The target is the sulfur carrier subunit of molybdopterin synthase from Alphaproteobacteria. The site is a face of its beta sheet and the neighbouring loops, with exposed hydrophobic side chains, charged residues along the edge and the C-terminal tail nearby.

Target sequence: MKVNFLYFSWIREILGKREETIDIPSSIKTVMQLLDWQRNRGNDYAIVFEKRRSEVRIAIDLQHVKNDTHLKNPKEIAFFPPVTGG

Starting nanobody (VHH): QVQLAESGGGLVQAGGSLRLSCAASGRSISDYTMGWFRQAPGKERDFVAGISEIGGRTYYADSVKGRFTITRDNYKNTLYLQMDSLKPEDTAVYYCKGINFYFLGAGDSDVWGQGTLVTVSS

A model of the two together, with the target as the first chain:
Amino acid sequence: MKVNFLYFSWIREILGKREETIDIPSSIKTVMQLLDWQRNRGNDYAIVFEKRRSEVRIAIDLQHVKNDTHLKNPKEIAFFPPVTGG
Amino acid sequence: QVQLAESGGGLVQAGGSLRLSCAASGRSISDYTMGWFRQAPGKERDFVAGISEIGGRTYYADSVKGRFTITRDNYKNTLYLQMDSLKPEDTAVYYCKGINFYFLGAGDSDVWGQGTLVTVSS
Repeated sequence: MKVNFLYFSWIREILGKREETIDIPSSIKTVMQLLDWQRNRGNDYAIVFEKRRSEVRIAIDLQHVKNDTHLKNPKEIAFFPPVTGG
Repeated sequence: QVQLAESGGGLVQAGGSLRLSCAASGRSISDYTMGWFRQAPGKERDFVAGISEIGGRTYYADSVKGRFTITRDNYKNTLYLQMDSLKPEDTAVYYCKGINFYFLGAGDSDVWGQGTLVTVSS
């Protein structure tokens, strides 16, 4: 399924891109599976989605999600840093 | 702080059209990824359409793709949803939403409007 990924802040800087449209495997059903898939896409992706995974937050179609959230035909997934204040 | 106000809802027959507006005040919507959601009676609030602040890319739920068009006018600080070929299952309260992904957790980072009712009769 084709999904648009958005990357913000230090995530964007490490990956060298602010967005990409990617066809993800239909076997990926949850946010946790998506993160595992992302970390296996290359060295820069492993830095973001494995080594600094705890510093990555996710929104799917403008909604905040948890790691066990199921991907229900997502159109856009944003990857961004955690809240620094409040 | 940012406030969102929806308008343009009403009663329309199946096959008809409506245009929803979401007027923003307090901050520019150019800093936000914006979207529309809807909540039918007894259902959860579902995603309808979004428009990113980066490049203005639009995306739609499968149930509305090809029938609905999201746009924004940064000069008027207003988000629009053009709804064509309306069906009875489109009946819902429609909500405008904005998220600033650089500012999450602050009161201005994730904002909802109050909603506008759309009723599509068969």

Numbering is sequential along each chain and follows no antibody scheme. The structures come from modelling and the binding effects are predicted from them, so neither is measured. Edited residues always belong to the nanobody, and each mutant is compared with the parent sequence, meaning the best design so far.

## Mutant 1: positions 59, 101 and 105

Lysine in place of Tyr59 (CDR2), with valine in place of Phe101 and phenylalanine in place of Gly105 (both CDR3), is predicted to weaken binding greatly. In the parent sequence, Tyr59 hydrogen-bonds to target Glu76, Phe101 covers target Phe8, Ala59, Ala78 and Phe80, and Gly105 grazes target Val83. The mutant has no reliable bound model, so losing the two rings is only a plausible explanation.

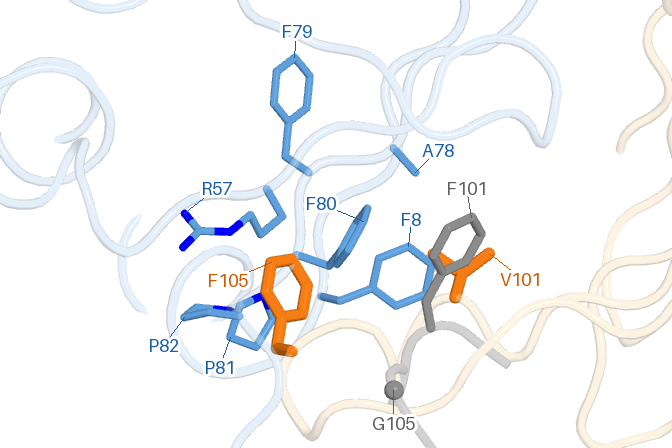
Valine at 101 and phenylalanine at 105 are overlaid on the parent's pose near target Phe8, Ala78 and Phe80, with old side chains gray, new ones orange and target residues blue. In every panel, a dashed line is a polar contact in that particular model; the text goes by what most predictions agree on, which may be fewer bonds.

## Mutant 2: positions 57, 99 and 101

With leucine in place of Arg57 (CDR2), methionine in place of Ile99 (CDR3) and isoleucine in place of Phe101, predicted binding is much weaker. The edits remove Arg57's salt bridge to target Glu19, reshape the side chain against target Leu62 and take away the ring at 101. No trustworthy complex emerges, and their effects cannot be separated.

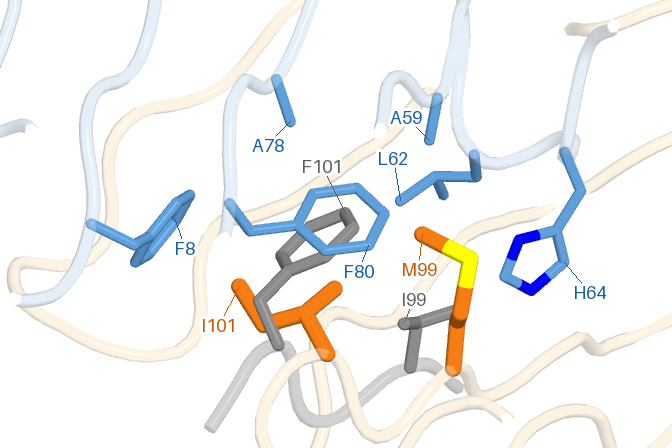
Isoleucine at 101 and methionine at 99 appear with target Phe8, Leu62 and Phe80.

## Mutant 3: positions 53 and 99

Methionine in place of Glu53 (CDR2) and serine in place of Ile99 are predicted to weaken binding. Glu53 only brushes target Phe8, whereas Ile99 rests against target Leu62. A small polar serine probably makes a poor partner for that leucine, although the mutant's placement is uncertain.

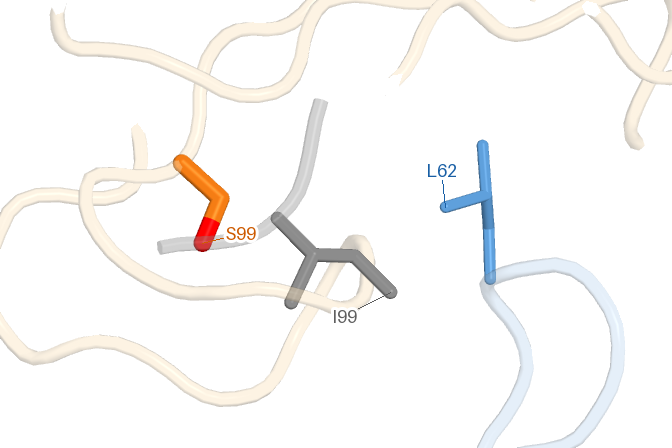
Serine at 99 is shown with target Leu62.

## Mutant 4: positions 57 and 102

Glutamate in place of Arg57 and methionine in place of Tyr102 (CDR3) leave predicted binding about the same. Methionine keeps tyrosine's contacts with target Phe8 and Ser9, while the salt bridge to target Glu19 becomes a pair of nearby negative charges. Either that bridge matters little or the edits offset each other. The starting design remains the parent sequence.

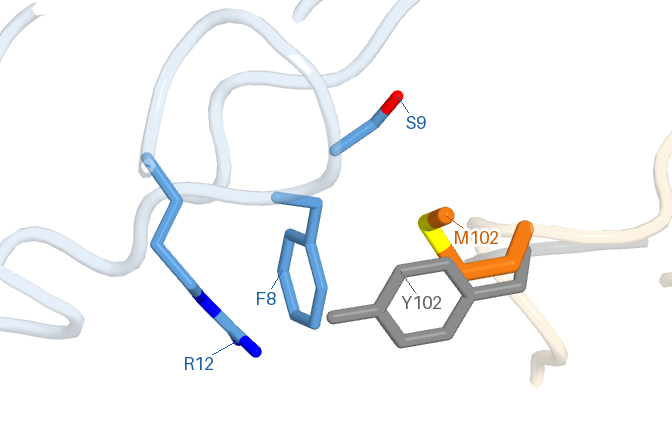
Methionine at 102 is drawn with target Phe8, Ser9 and Arg12.

## Mutant 5: positions 101, 104 and 105

Tyrosine in place of Phe101, arginine in place of Leu104 and threonine in place of Gly105, all in CDR3, are predicted to strengthen binding. Tyrosine keeps a ring on the same hydrophobic patch. Arginine preserves leucine's packing against target Phe80 and Val83, and adds hydrogen bonds to the backbone of target Pro81 and, through its own backbone, to target Thr84. Thr105 only skims the tail.

Elsewhere, nanobody Ser52 gains a hydrogen bond to target Glu76, and nanobody Phe47 and Tyr59 reach target Leu62. The new bonds may explain the gain, and all three edits carry forward.

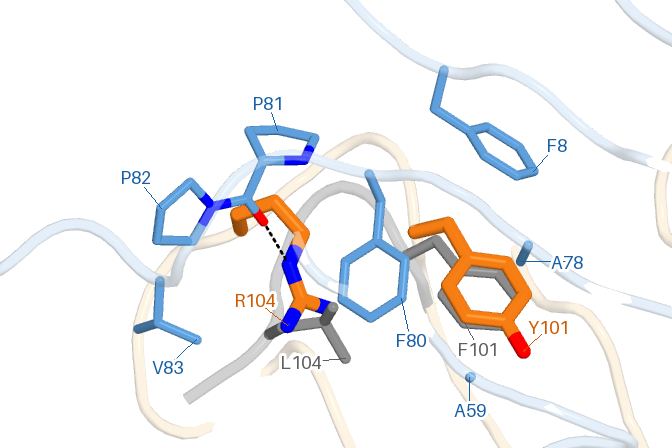
Tyrosine at 101 and arginine at 104 appear with target Phe8, Phe80, Pro81 and Val83.

## Mutant 6: positions 58 and 103

Proline in place of Thr58 (CDR2) and alanine in place of Phe103 (CDR3) strengthen predicted binding, and both are kept. Neither old residue touches the target steadily, nor does proline, and alanine just grazes target Val83. The Arg57 bridge to target Glu19 disappears, as do the newly gained contacts with target Leu62. The contacts do not explain this gain; an effect on loop shape is possible.

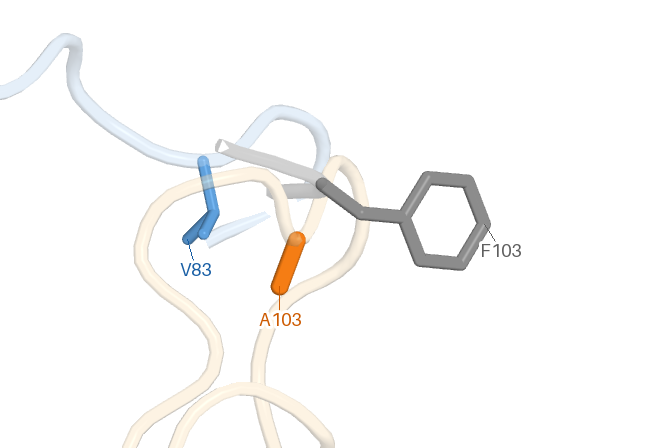
Alanine at 103 is shown with target Val83.

## Mutant 7: positions 34, 97 and 105

Putting isoleucine in place of Met34 (CDR1), leucine in place of Lys97 (CDR3) and valine in place of Thr105 is predicted to weaken binding. Positions 34 and 105 make only marginal contact before and after. Lys97 donates a hydrogen bond to the backbone of target Leu62, while leucine can only lie against that residue, making the lost bond the likeliest cause.

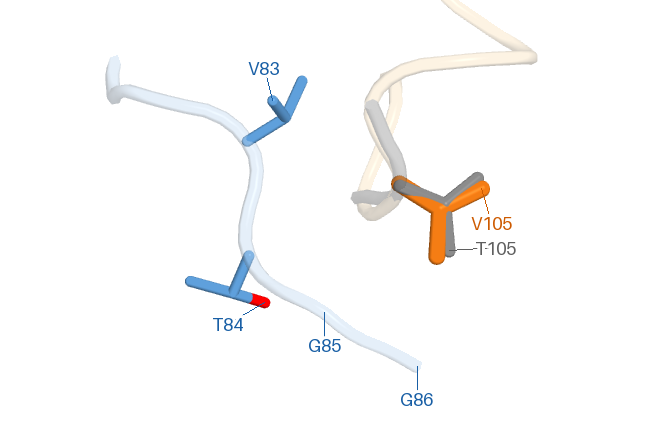
Valine at 105 appears beside the target's tail, Val83 to Gly86.

## Mutant 8: tryptophan at 35

Tryptophan in place of Gly35 (CDR1) is predicted to weaken binding sharply. The glycine lies just within reach of target Leu62, and the mutant cannot be placed reliably. There is probably no room here for an indole ring.

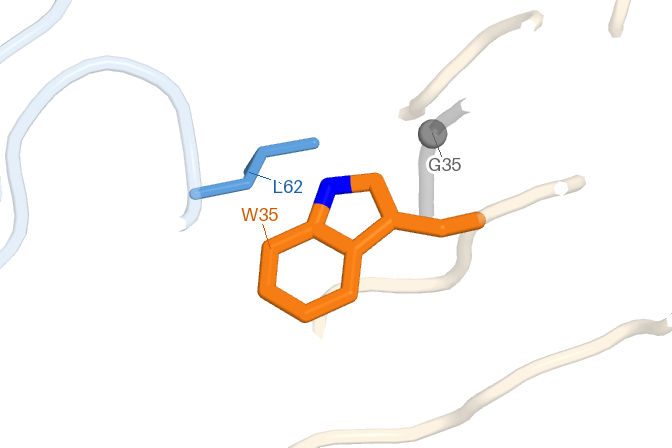
Tryptophan at 35 is drawn with target Leu62.

## Mutant 9: valine at 35

With valine in place of Gly35, predicted binding is also far weaker, again without a dependable complex. Valine is much smaller than tryptophan, which suggests that even modest bulk crowds target Leu62 or disturbs the nanobody's own packing.

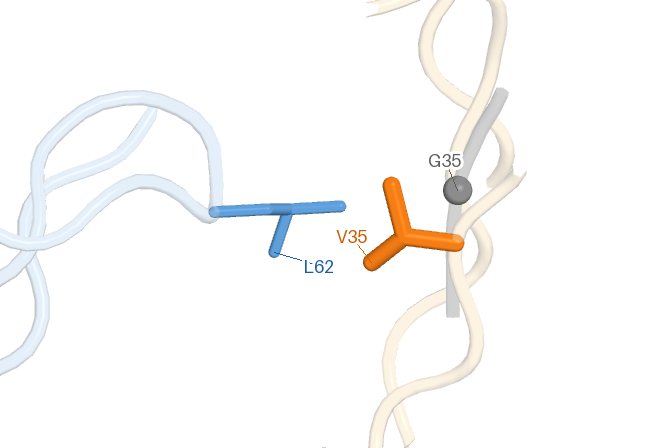
Valine at 35 is drawn with target Leu62.

## Mutant 10: positions 53, 59 and 105

Alanine in place of Glu53, tryptophan in place of Tyr59 and alanine in place of Thr105 make little difference to predicted binding, so none is kept. Tryptophan still lies against target Lys75 and Glu76, reaches Leu62, and hydrogen-bonds to Asp61 instead of Glu76. Another aromatic donor thus seems acceptable. Both alanines replace side chains that hardly meet the target.

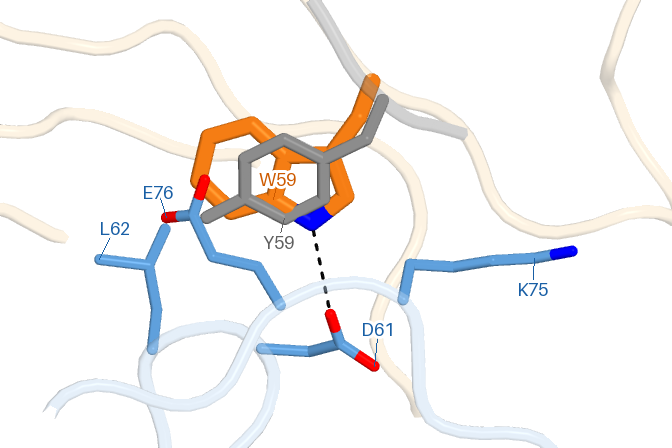
Tryptophan at 59 appears with target Asp61, Leu62, Lys75 and Glu76.

## Mutant 11: positions 59 and 110

Asparagine in place of Tyr59 and serine in place of Asp110 (CDR3) are predicted to weaken binding severely. In the parent sequence, these positions hydrogen-bond to target Glu76 and His64, respectively. Both replacements are polar but shorter and may fail to reach, though there is no reliable model to confirm this.

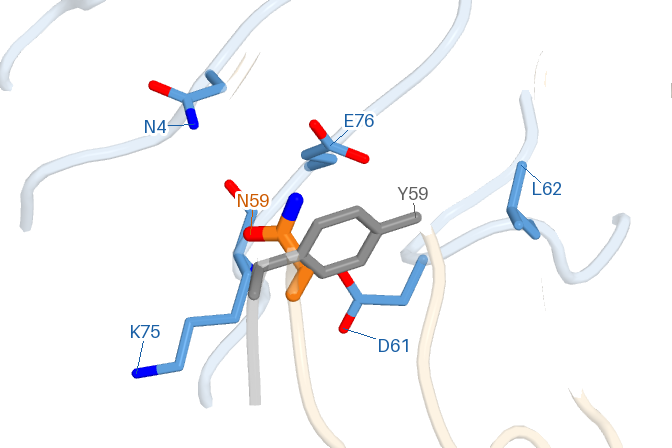
Asparagine at 59 is shown with target Asp61, Lys75 and Glu76.

## Mutant 12: positions 99, 104 and 105

Threonine in place of Ile99, leucine in place of Arg104 and proline in place of Thr105 bring a large drop in predicted binding. Threonine only grazes target Leu62, position 104 loses its backbone hydrogen bonds to target Thr84, and 105 loses its light contact with the tail. Proline may bend the loop away, but two parts of the interface loosen together and either could be responsible.

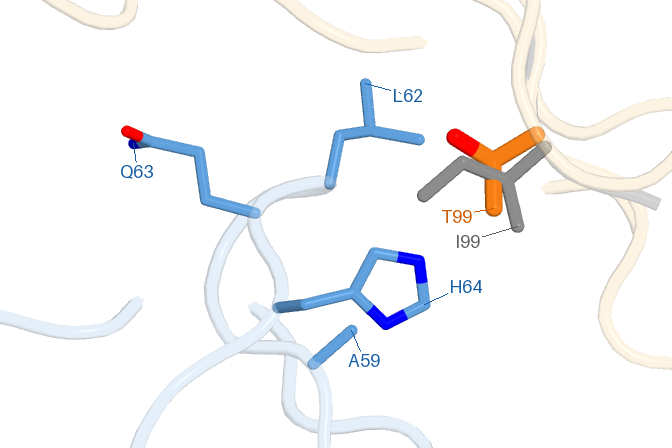
Threonine at 99 appears with target Ala59, Leu62, Gln63 and His64.

## Mutant 13: positions 103 and 104

Phenylalanine in place of Ala103 and leucine in place of Arg104, both reversions, are predicted to weaken binding. Phenylalanine finds no lasting contact. Leucine lies against target Phe80, Pro81 and Val83 and keeps a hydrogen bond to Thr84, but the backbone-to-backbone bond is gone. That pairing may matter, although restoring Phe103 could also contribute.

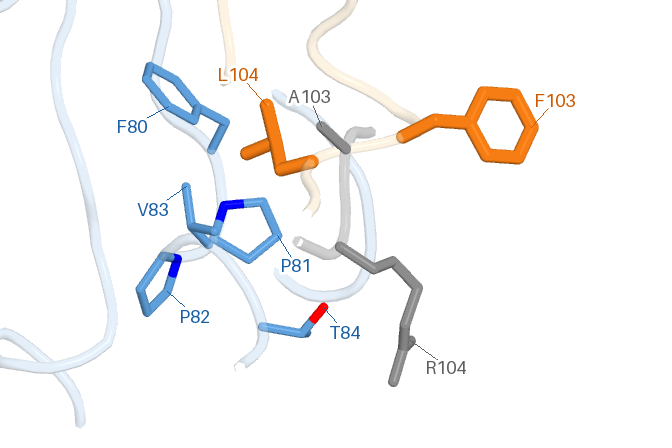
Phenylalanine at 103 and leucine at 104 are drawn with target Phe80 to Thr84.

## Mutant 14: position 102

Glutamine in place of Tyr102 is predicted to strengthen binding and joins the parent sequence. Both side chains rest on target Phe8, so the contacts do not explain the gain. They do suggest that this position needs no ring.

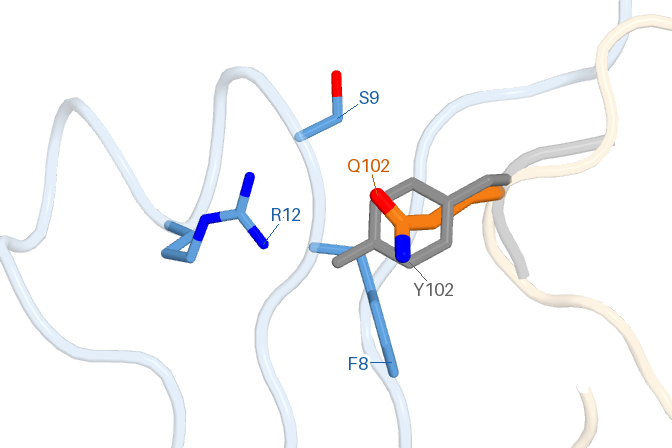
Glutamine at 102 is shown with target Phe8, Ser9 and Arg12.

## Mutant 15: position 101

Methionine in place of Tyr101 weakens predicted binding greatly. It still meets target Phe8, Ala78 and Phe80 but loses target Ala59. This single edit suggests that hydrophobicity alone is insufficient: a flat, rigid ring probably fills the patch better than a flexible chain.

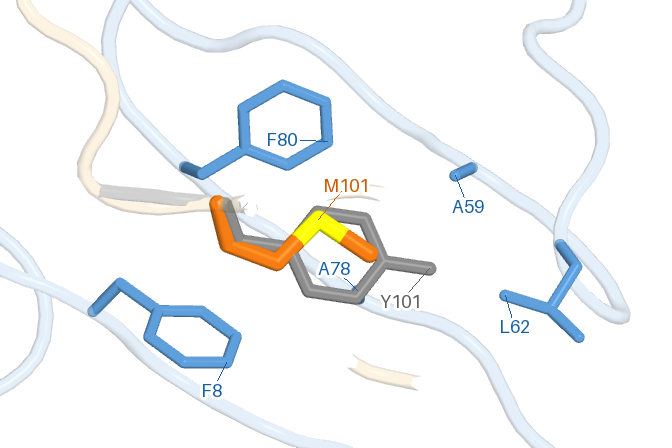
Methionine at 101 appears with target Phe8, Ala59, Ala78 and Phe80.

## Mutant 16: positions 52 and 101

With alanine in place of Ser52 (CDR2) and asparagine in place of Tyr101, binding is predicted to be far weaker. The hydroxyl that bonds to target Glu76 goes, as does the ring on the hydrophobic patch, and no convincing complex forms. Given mutant 15, losing the ring could be enough.

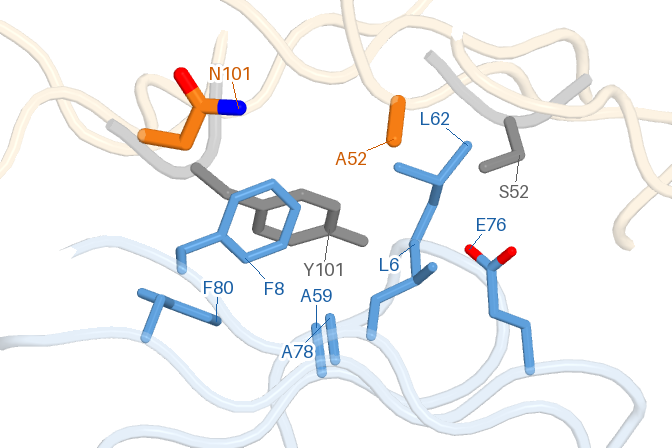
Asparagine at 101 and alanine at 52 are shown with target Phe8, Glu76 and Phe80.

## Mutant 17: position 53

Alanine in place of Glu53 leaves predicted binding essentially unchanged and is not kept. In this parent sequence, Glu53 leans on target Phe8. Alanine loses that contact, and nanobody Arg57 lets go of target Asn4 and of a salt bridge it now makes with target Glu76. These interactions appear dispensable.

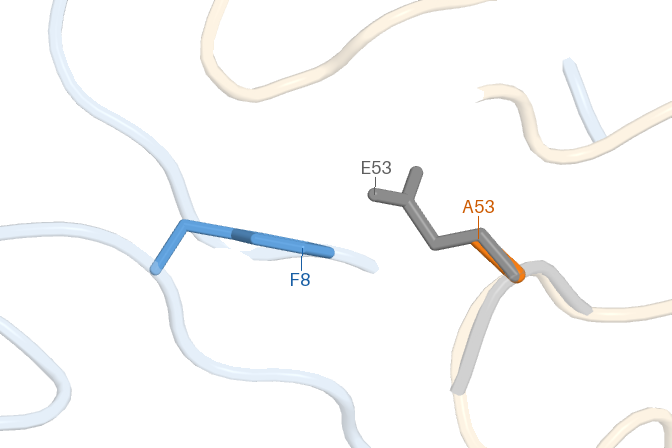
Alanine at 53 is drawn with target Phe8.

## Mutant 18: position 59

Leucine in place of Tyr59 is predicted to weaken binding. It still touches target Lys75 and Glu76, but misses Asp61 and cannot hydrogen-bond. Nanobody Ser52, Glu53 and Ile54 also lose contacts with target Glu76, Phe8 and Glu19, respectively, so tyrosine may help seat CDR2 as a whole.

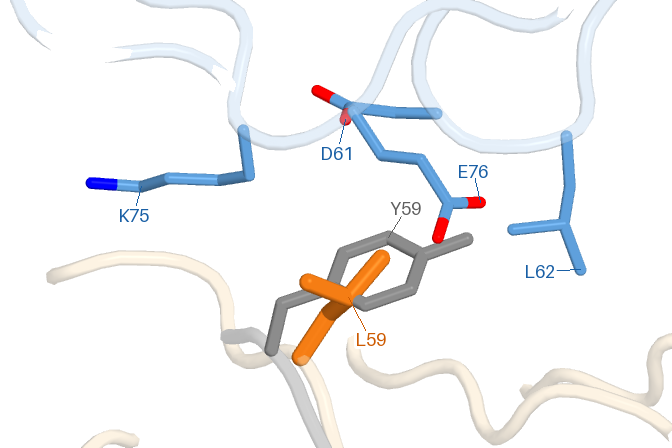
Leucine at 59 appears with target Asp61, Leu62, Lys75 and Glu76.

## What the target wants

The best design is mutant 14, predicted to bind far more strongly than the start, with a confidently modelled interface. It carries Pro58, Tyr101, Gln102, Ala103, Arg104 and Thr105.

Final sequence: QVQLAESGGGLVQAGGSLRLSCAASGRSISDYTMGWFRQAPGKERDFVAGISEIGGRPYYADSVKGRFTITRDNYKNTLYLQMDSLKPEDTAVYYCKGINYQARTAGDSDVWGQGTLVTVSS

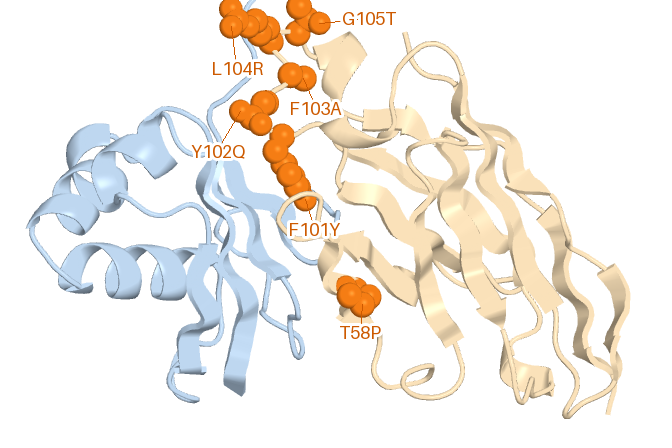
The final complex shows the target in pale blue and the nanobody in pale orange, with side chains that differ from the start as orange spheres.

The predictions favor an aromatic ring at nanobody position 101, over target Phe8, Ala59, Ala78 and Phe80, and an aromatic hydrogen-bond donor at 59, beside target Asp61 and Glu76. Around target Leu62 they favor glycine at 35 and, on the evidence of combined edits, isoleucine at 99 and lysine at 97. Further along CDR3, they prefer glutamine to tyrosine at 102, and Ala103 together with Arg104, whose backbone pairs with target Thr84.

Nanobody positions 53 and 57 look more forgiving. The changes to avoid, by these predictions, are added bulk at 35, nonaromatic residues at 59 or 101, and probably small polar residues at 99.